Q: The target is an Imm26 family immunity protein from Flavobacteriaceae: MKGNDNYKGILKAGDIFCIPLFIDPKEKATKSYTRVKYPEDKQYAFGRFIEDRAGGGVLVEVFEKTMTLKDYNQDLVKESGRLFPPVTTSGLEFTKKRWRLVSSDQDYDKINDSDYKQINLVIGTYDDLRVKNLYANKETEISEKEAEQYEAWKVWQPNQLEKRIIKELFVN

The starting binder is a nanobody, numbered sequentially along its chain: DVQLVESGGGLVQPGGSLRLSCAASESSISGDIIAWYRQGPGEQRELVAVIFSDGSAYYADSVKGRFTISRDNAKNMVYLLMSNLRPEDTAVYYCNRLLMGPWGQGTQVTVSS

Here is the predicted structure of the unmutated complex.
């Protein structure tokens, strides 16, 4: 199934968004952040929207570099590399305005810029593990040991993804 | 942004325990993500533990199983219970709202026989 490079008319493939890790994400579904002021002098994490996979979630990547919005530099963020392989998550934080667009890239090409041919996600459990390559749209059986190198295809709840980001940036 | 105040440090023998406290007098921290950090001599400040407003926590691998972060929202306090202390845990310990400043004075923990 081919991904969509647009999410609900509010995001395009290659858009970079900020993540306000200093605001506890304890309410995910019912609270809008539209009226929340985002301070320019605090550190944000950043991600890039790659594609919408409909019922499979939105595919994003999270960068290693944090920056203040005052000093934001899209090239420094992109050059920092990924904090972990791309994951799927709910798009609700975009509609709630918690994750906010900070820059766009009209020339974004997911193959070259997000290494799209190498995005592999693990499907299944224990006795039926498969890896799916998103570009080839092909599933291959794998062992538990082989699966450890890939991300599981699960739709991360945004609050759990933010906790993971904090762990990867600061704990390990 | 009001800095948080650390207390409870001291000199302790290897294998001993200490409980550090983190307090704010002028604002509630019950809705905040609070982290403990430490900085040894000549080292960069490193994160030790994080506690979320719902009470869930993460720990650095170096302290996992020995340290426990907790919060008491009614008292507006966060604690770090340090057990089985080792000489390498010697550092100035700081608490702060995650990704926010400014830093307080910290509280010195020294583990030595």
């Amino acid at each position: 199934m081919k991904g969509n490079d647009n999410y609900k008319g509010i995001l395009k493939a290659g858009d970079i968004f900020c993540i306000p890790l200093f605001i506890d994400p304890k309410e995910k579904a019912t609270k809008s952040y539209t009226r929340v002021k985002y301070p320019e002098d605090k550190q944000y994490a950043f991600g890039r929207f790659i594609e919408d996979r409909a019922g499979g979630g939105v595919l994003v990547e999270v960068f290693e570099k944090t920056m203040t919005l005052k000093d934001y530099n899209q090239d420094l963020v992109k050059e920092s590399g990924r904090l972990f392989p791309p994951v799927t998550t709910s798009g609700l934080e975009f509609t709630k305005k918690r994750w906010r667009l900070v820059s766009s890239d009209q020339d974004y090409d997911k193959i070259n810029d997000s290494d799209y041919k190498q995005i592999n996600l693990v499907i299944g459990t224990y006795d039926d593990l498969r890896v799916k390559n998103l570009y080839a749209n092909k599933e291959t059986e794998i062992s538990e040991k082989e699966a450890e190198q890939y991300e599981a295809w699960k739709v991360w709840q945004p609050n759990q993804l933010e906790k993971r980001i904090i762990k990867e940036l600061f704990v390990n | 942004d009001v800095q948080l105040v650390e207390s409870g440090g001291g000199l302790v023998q290897p294998g001993g325990s200490l409980r550090l406290s983190c307090a704010a007098s002028e604002s509630s921290i019950s809705g905040d993500i609070i982290a403990w950090y430490r900085q040894g001599p000549g080292e960069q400040r490193e994160l030790v533990a994080v506690i979320f407003s719902d009470g869930s926590a993460y720990y650095a691998d170096s302290v996992k199983g020995r340290f426990t972060i907790s919060r008491d929202n009614a008292k507006n306090m966060v604690y770090l219970l340090m057990s089985n202390l080792r000489p390498e845990d010697t550092a100035v310990y700081y608490c702060n709202r995650l990704l926010m400043g400014p830093w307080g004075q910290g509280t010195q923990v020294t583990v030595s026989s």

A: Every structure and outcome here is a computed view of the interface, not a lab measurement.

Q: Is Y58W likely to harm binding?

A: Yes, it is predicted to be very harmful. Tyr58, in the binder's CDR2, rests against the target's helical Lys163 and Lys167. With tryptophan, no reliable binding pose emerges, perhaps because the larger ring does not fit there.

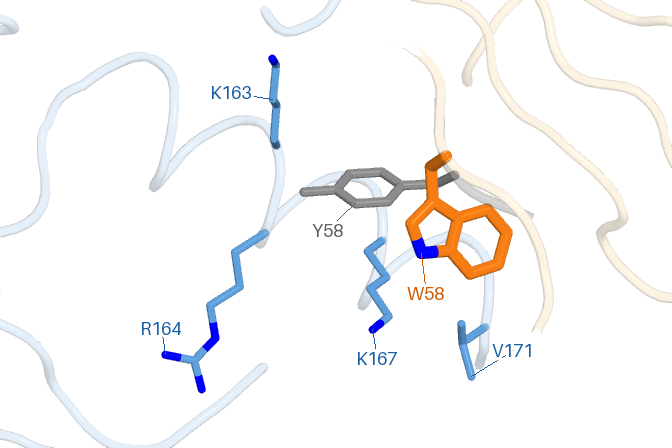
Y58W beside target Lys163, Arg164, Lys167 and Val171, with the old side chain gray, the new one orange and target residues blue. These views use one predicted model apiece and draw its polar contacts as dashes; the discussion ignores those that don't recur across predictions.

Q: Is the variant with S53G, Y59F and L99V better, worse or the same as the start?

A: Far better in the prediction, and it becomes the current lead. Binder Gly53 gives up serine's side-chain hydrogen bond to target Asp24 but keeps the backbone one. Phe59 still only grazes target Val171, and Val99 in CDR3 keeps leucine's contacts with target Leu21, Gln43 and Phe170. Binder Ile33 and Phe52 now reach target Pro25. Glycine may let the loops sit closer, but no single swap can take the credit.

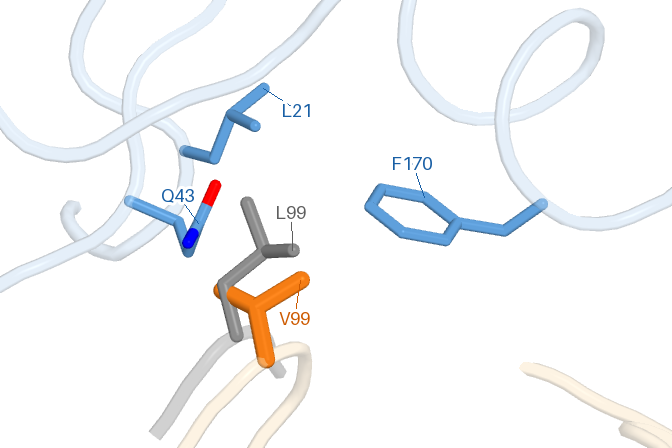
L99V with target Leu21, Gln43 and Phe170.

Q: Does Y58I weaken binding?

A: Yes, predicted binding is weaker. Isoleucine keeps target Lys167 and Val171 but loses Lys163, and binder Ile33 comes off target Pro25. A short, branched chain probably cannot span both lysines as a flat ring does.

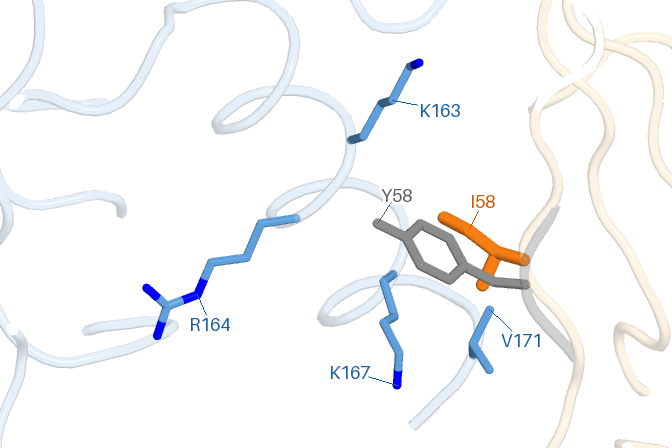
Y58I with target Lys163, Arg164, Lys167 and Val171.

Q: Suppose Y58F were present. Would the nanobody be a poorer binder?

A: No, it is predicted to be about as good, and the current lead keeps Tyr58. Phenylalanine covers the same target residues, Lys163, Lys167 and Val171, suggesting that the ring matters more than the hydroxyl.

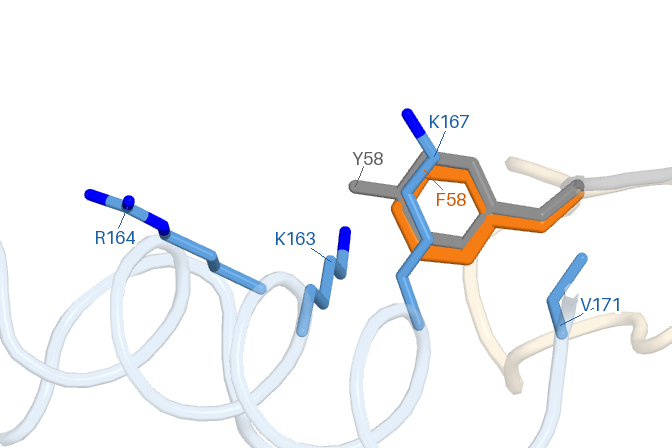
Y58F with target Lys163, Arg164, Lys167 and Val171.

Q: Is it true that a variant with V50A, F52L and D54G binds more poorly than the current lead?

A: Yes, far more poorly by prediction, with no dependable pose. In the current lead's CDR2, Val50 brushes target Val171, Phe52 lies against target Pro25, Lys163 and Ile166, and Asp54 forms a salt bridge with target Lys163. Losing nonpolar surface and a charge together plausibly undoes this patch.

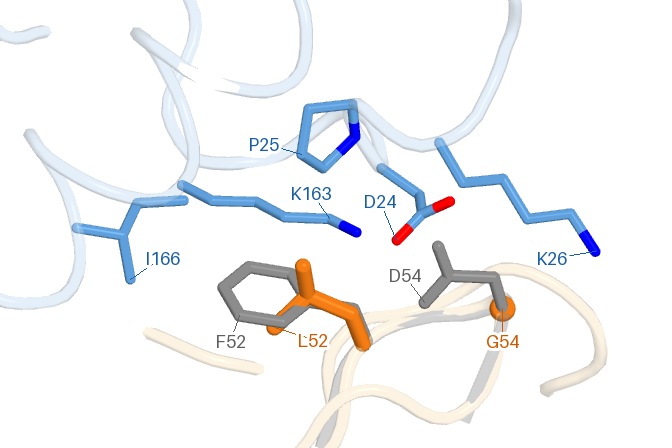
F52L and D54G laid onto the earlier design's pose, with target Asp24, Pro25, Lys26, Lys163 and Ile166.

Q: Is G31L likely to be harmful?

A: No, it is predicted to be neutral, and Gly31 stays. This CDR1 glycine only skims target Asp24, and leucine finds no lasting partner, so its bulk seems to add nothing. Binder framework residue Leu47 loses target Val171 at no evident cost.

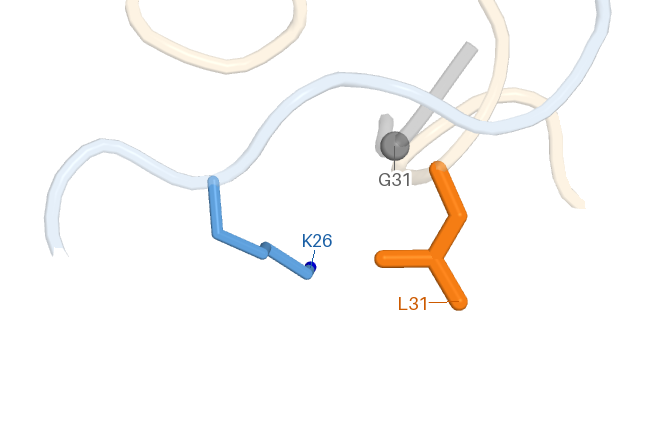
G31L with target Lys26.

Q: Is G53W better, worse or the same as the current lead?

A: Far worse, as modelled. The backbone hydrogen bond to target Asp24 gives way to packing against target Ile23, and the binder shifts. Its Ile33 loses target Asp24 and Pro25, and its Phe52 also loses Pro25. The large ring appears to pry the loops apart.

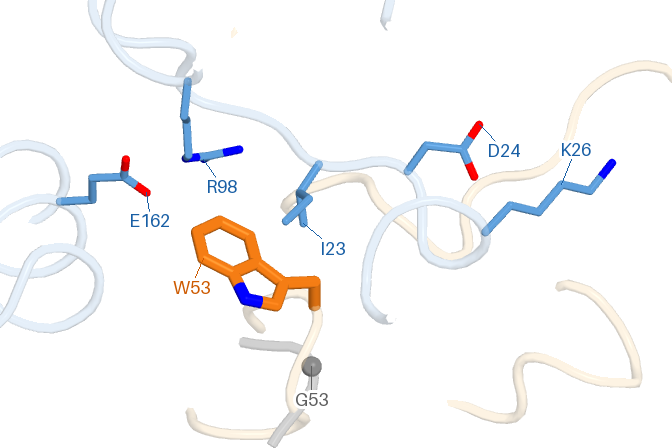
G53W with target Ile23, Asp24, Lys26, Arg98 and Glu162.

Q: Do I33A, G53S and Y58I together weaken binding?

A: Yes, predicted binding falls sharply. Binder Ile33 covers target Asp24 and Pro25, whereas alanine hardly reaches Asp24. Ile58 holds target Lys167 but loses Lys163 and Val171, and the pose moves. Ser53 regains its extra hydrogen bond to target Asp24, and binder Leu47 meets target Phe170, but these apparently cannot offset the lost packing.

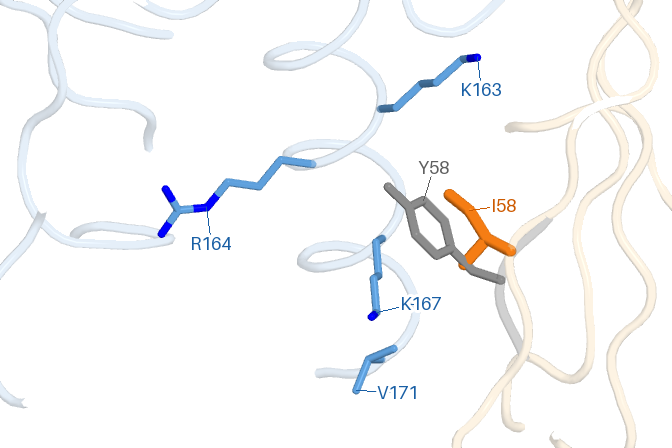
Y58I with target Lys163, Arg164, Lys167 and Val171.

Q: Suppose the next step brings D54E, F59W and L98I. Would that make a poorer binder?

A: Yes, a much poorer one is predicted, with no trustworthy pose. Glutamate lengthens the side chain that pairs with target Lys163, tryptophan adds bulk near target Val171, and isoleucine reshapes a CDR3 contact with target Ile166 and Phe170. Each keeps its chemical class, so geometry may be the trouble, but the responsible swap is unknown.

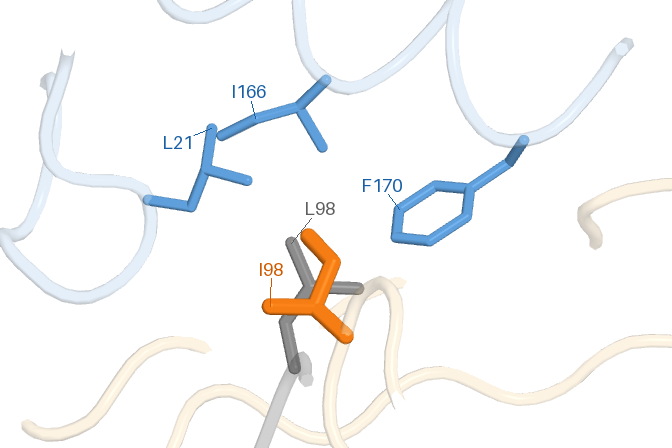
L98I with target Leu21, Ile166 and Phe170.

Q: Is it true that the Y58K variant binds more poorly than the current lead?

A: Yes, it is expected to bind far more poorly, and it cannot be placed with confidence. The swap replaces a ring lying on target Lys163, Lys167 and Val171 with a flexible, positive chain that those lysines probably repel.

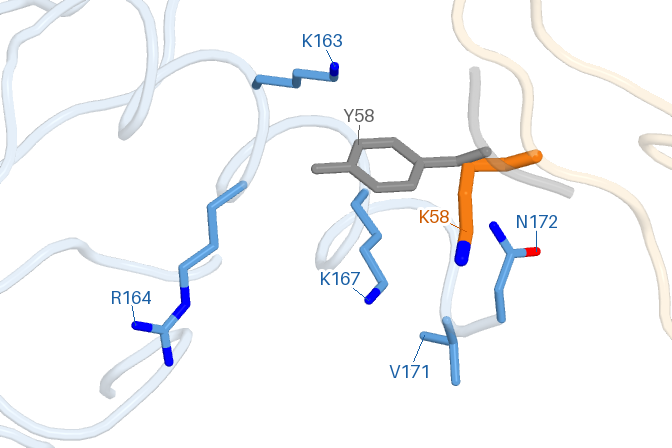
Y58K with target Lys163, Arg164, Lys167, Val171 and Asn172.

Q: Are Y58I, L98Y and V99N likely to harm binding?

A: Yes, the predicted harm is large. Ile58 trades target Lys163 and Val171 for Ile166 and Phe170, while Tyr98 trades target Phe170 for Leu21. Polar Asn99 makes only glancing contacts where valine sits against target Leu21, Gln43 and Phe170. Binder Leu47 and Val50 pick up target Phe170, but binder Ile33 and Phe52 lose target Pro25, so the damage may have several sources.

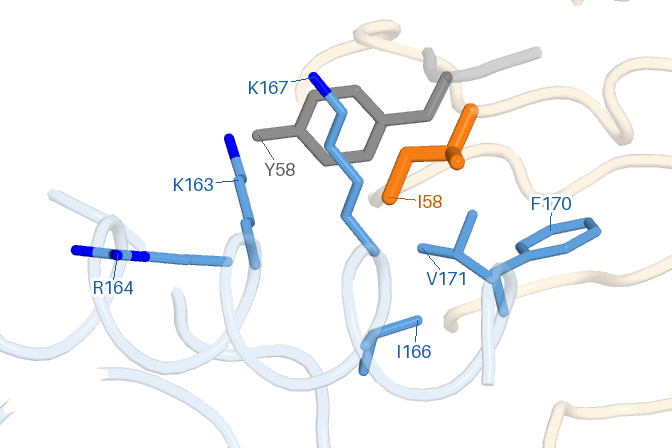
Y58I with target Lys163, Arg164, Ile166, Lys167, Phe170 and Val171.

Q: Is G31D better, worse or the same for binding?

A: Better, by prediction, and it joins the current lead. Where glycine merely skims target Asp24, binder Asp31 makes a backbone-to-backbone hydrogen bond with it and a salt bridge with target Lys26. Binder Leu47 loses target Val171. Since leucine brings no gain here, the benefit probably comes from aspartate's polarity and charge more than its size.

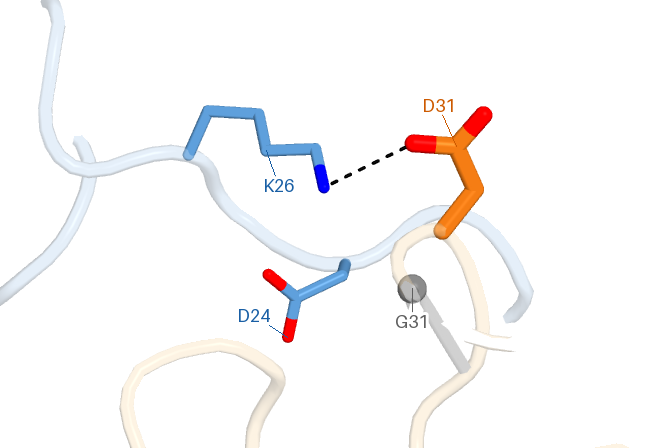
G31D with target Asp24 and Lys26.

Q: Does D54N weaken binding?

A: Yes, greatly in the prediction, which yields no reliable pose. Asparagine is nearly aspartate's size but neutral, so it cannot form the salt bridge with target Lys163. That points to the negative charge as the important feature.

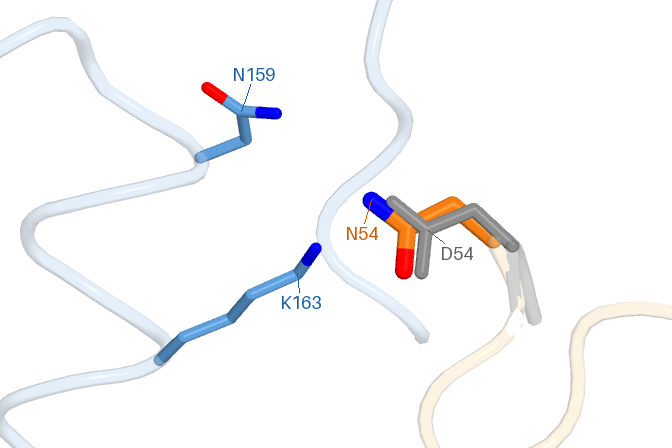
D54N laid onto the earlier design's pose, with target Asn159 and Lys163.

Q: Suppose D31G, Y58E and V99L were present. Would binding be poorer?

A: Yes, computed binding is far poorer, and the pose changes. Gly31 forfeits the bonds to target Asp24 and Lys26, and binder Ser30 loses its backbone hydrogen bond to that lysine. Glu58 touches target Lys167 and Phe170 but drops Lys163 and Val171, with no salt bridge in return. Leu99 exchanges target Phe22 for Leu169. New helix contacts from binder Leu47 and Val50 do not appear to compensate.

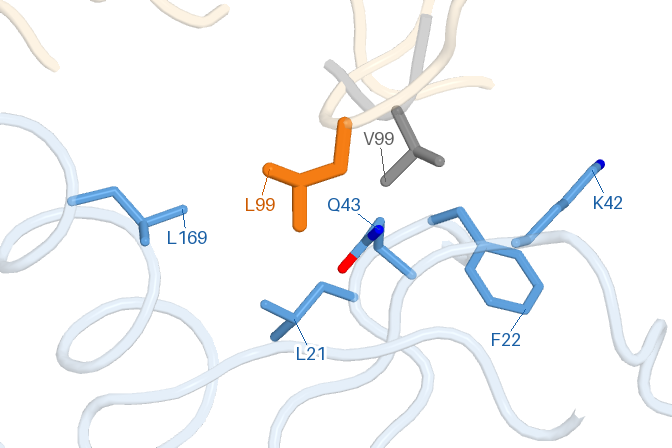
V99L with target Leu21, Phe22, Lys42, Gln43 and Leu169.

Q: Is it true that a variant with S30W, V50L and V99L binds more poorly than the current lead?

A: No, it is predicted to bind more strongly, and all three swaps carry forward. Trp30 keeps serine's backbone hydrogen bond to target Lys26 and also lies against that residue. Leu50 settles onto target Ile166 and Val171, which valine scarcely reaches. Leu99 keeps target Leu21 and trades Phe22 and Gln43 for Phe170, while binder Met100 gains target Lys42. Fuller nonpolar packing is a plausible reason, though this step isolates none of the swaps.

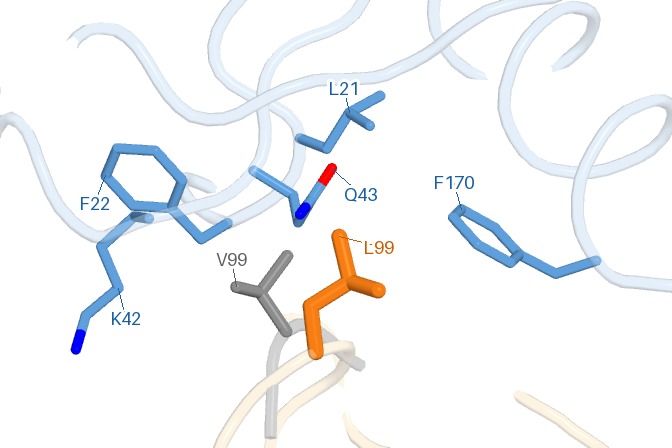
V99L with target Leu21, Phe22, Lys42, Gln43 and Phe170.

Q: Are D31Q, Y58W and F59G likely to be harmful?

A: Yes, severely so in the prediction. Gln31 loses the backbone bond to target Asp24, Trp58 keeps target Val171 but neither lysine, and Gly59 loses its faint touch on that valine. Binder Trp30 and Ile33 release target Lys26 and Pro25, and binder Arg97 approaches the like-charged target Lys42. Both CDR1 and CDR2 seem to loosen.

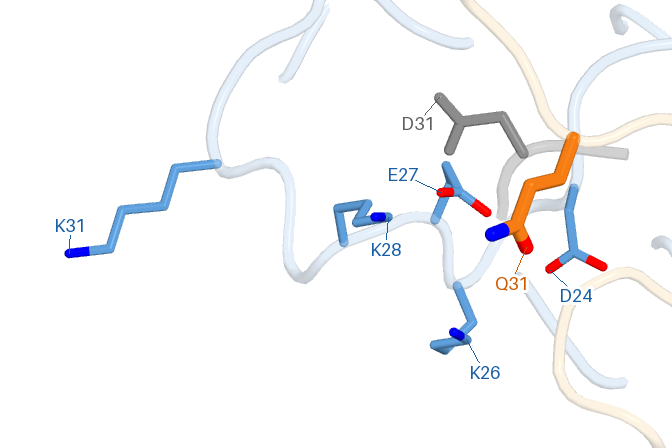
D31Q with target Asp24, Lys26, Glu27, Lys28 and Lys31.

Q: Is the variant with F52Y, Y58D and L99S better, worse or the same as the current lead?

A: Far worse, as computed. Tyr52 keeps phenylalanine's partners, but Asp58 loses target Lys163, and the small, polar Ser99 leaves target Leu21 and Phe170 for Phe22 and Lys42. Binder Leu50 and Met100 lose target Ile166 and Lys42, respectively. Repulsion may add to the cost, as binder Asp54 nears target Glu27 and binder Lys64 nears target Lys167.

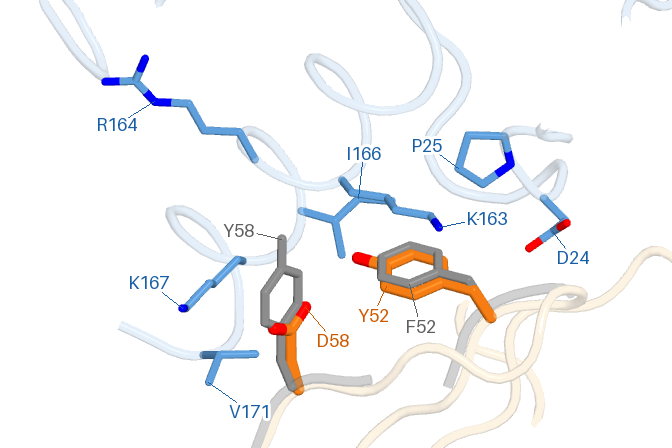
F52Y and Y58D with target Asp24, Pro25, Lys163, Arg164, Ile166, Lys167 and Val171.

Q: Does G53D weaken binding?

A: Yes, modelled binding is much weaker. Asp53 keeps the backbone bond to target Asp24 and adds packing there and a salt bridge with target Lys26. Binder Phe52 gains target Asp24, while binder Ile33 loses target Pro25. These contacts do not explain so large a drop.

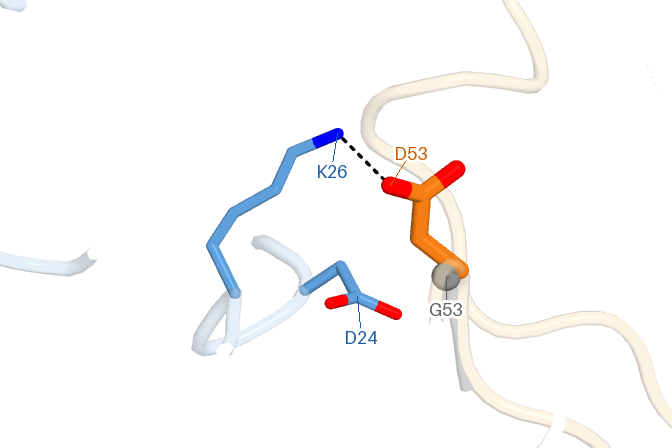
G53D with target Asp24 and Lys26.

Q: Which design is best overall?

A: The one carrying S30W, G31D, V50L, S53G and Y59F, with position 99 back at leucine. It is predicted to bind far better than the start, with a confidently modelled interface: DVQLVESGGGLVQPGGSLRLSCAASESSIWDDIIAWYRQGPGEQRELVALIFGDGSAYFADSVKGRFTISRDNAKNMVYLLMSNLRPEDTAVYYCNRLLMGPWGQGTQVTVSS

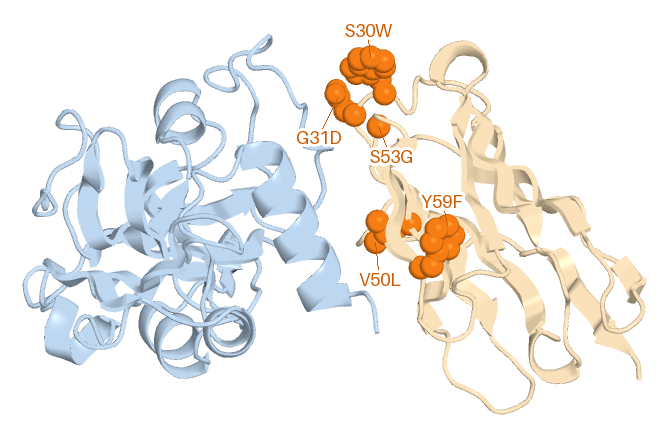
The final complex, with the target pale blue, the binder pale orange and side chains that differ from the start as orange spheres.

Q: What does this target want from a binder?

A: The predictions favor a hold on both the target's helix, around Lys163 to Phe170, and its loop from Leu21 to Lys26.

At the helix, they favor a short acid at binder position 54 to pair with target Lys163, which also takes a hydrogen bond from binder Ser56. Binder position 58 does best with tyrosine or phenylalanine across the lysines. Binder Leu50, Leu98 and Leu99 cover the target's nonpolar Leu21, Ile166, Phe170 and Val171, and valine also serves at 99. Binder Phe52 bridges helix and loop.

At the loop, they favor binder Gly53 and Asp31, whose backbones bond to target Asp24, although Asp31's salt bridge is absent from the final model. Binder Trp30 lies against target Lys26, and binder Ile33 against target Pro25, a contact that many poorer variants lose.

They argue against neutralizing binder Asp54, putting tryptophan or aspartate at 53, or putting tryptophan, isoleucine or lysine at 58. Acids at 58 and polar residues at 99 also look unfavorable, though they appear only alongside other swaps.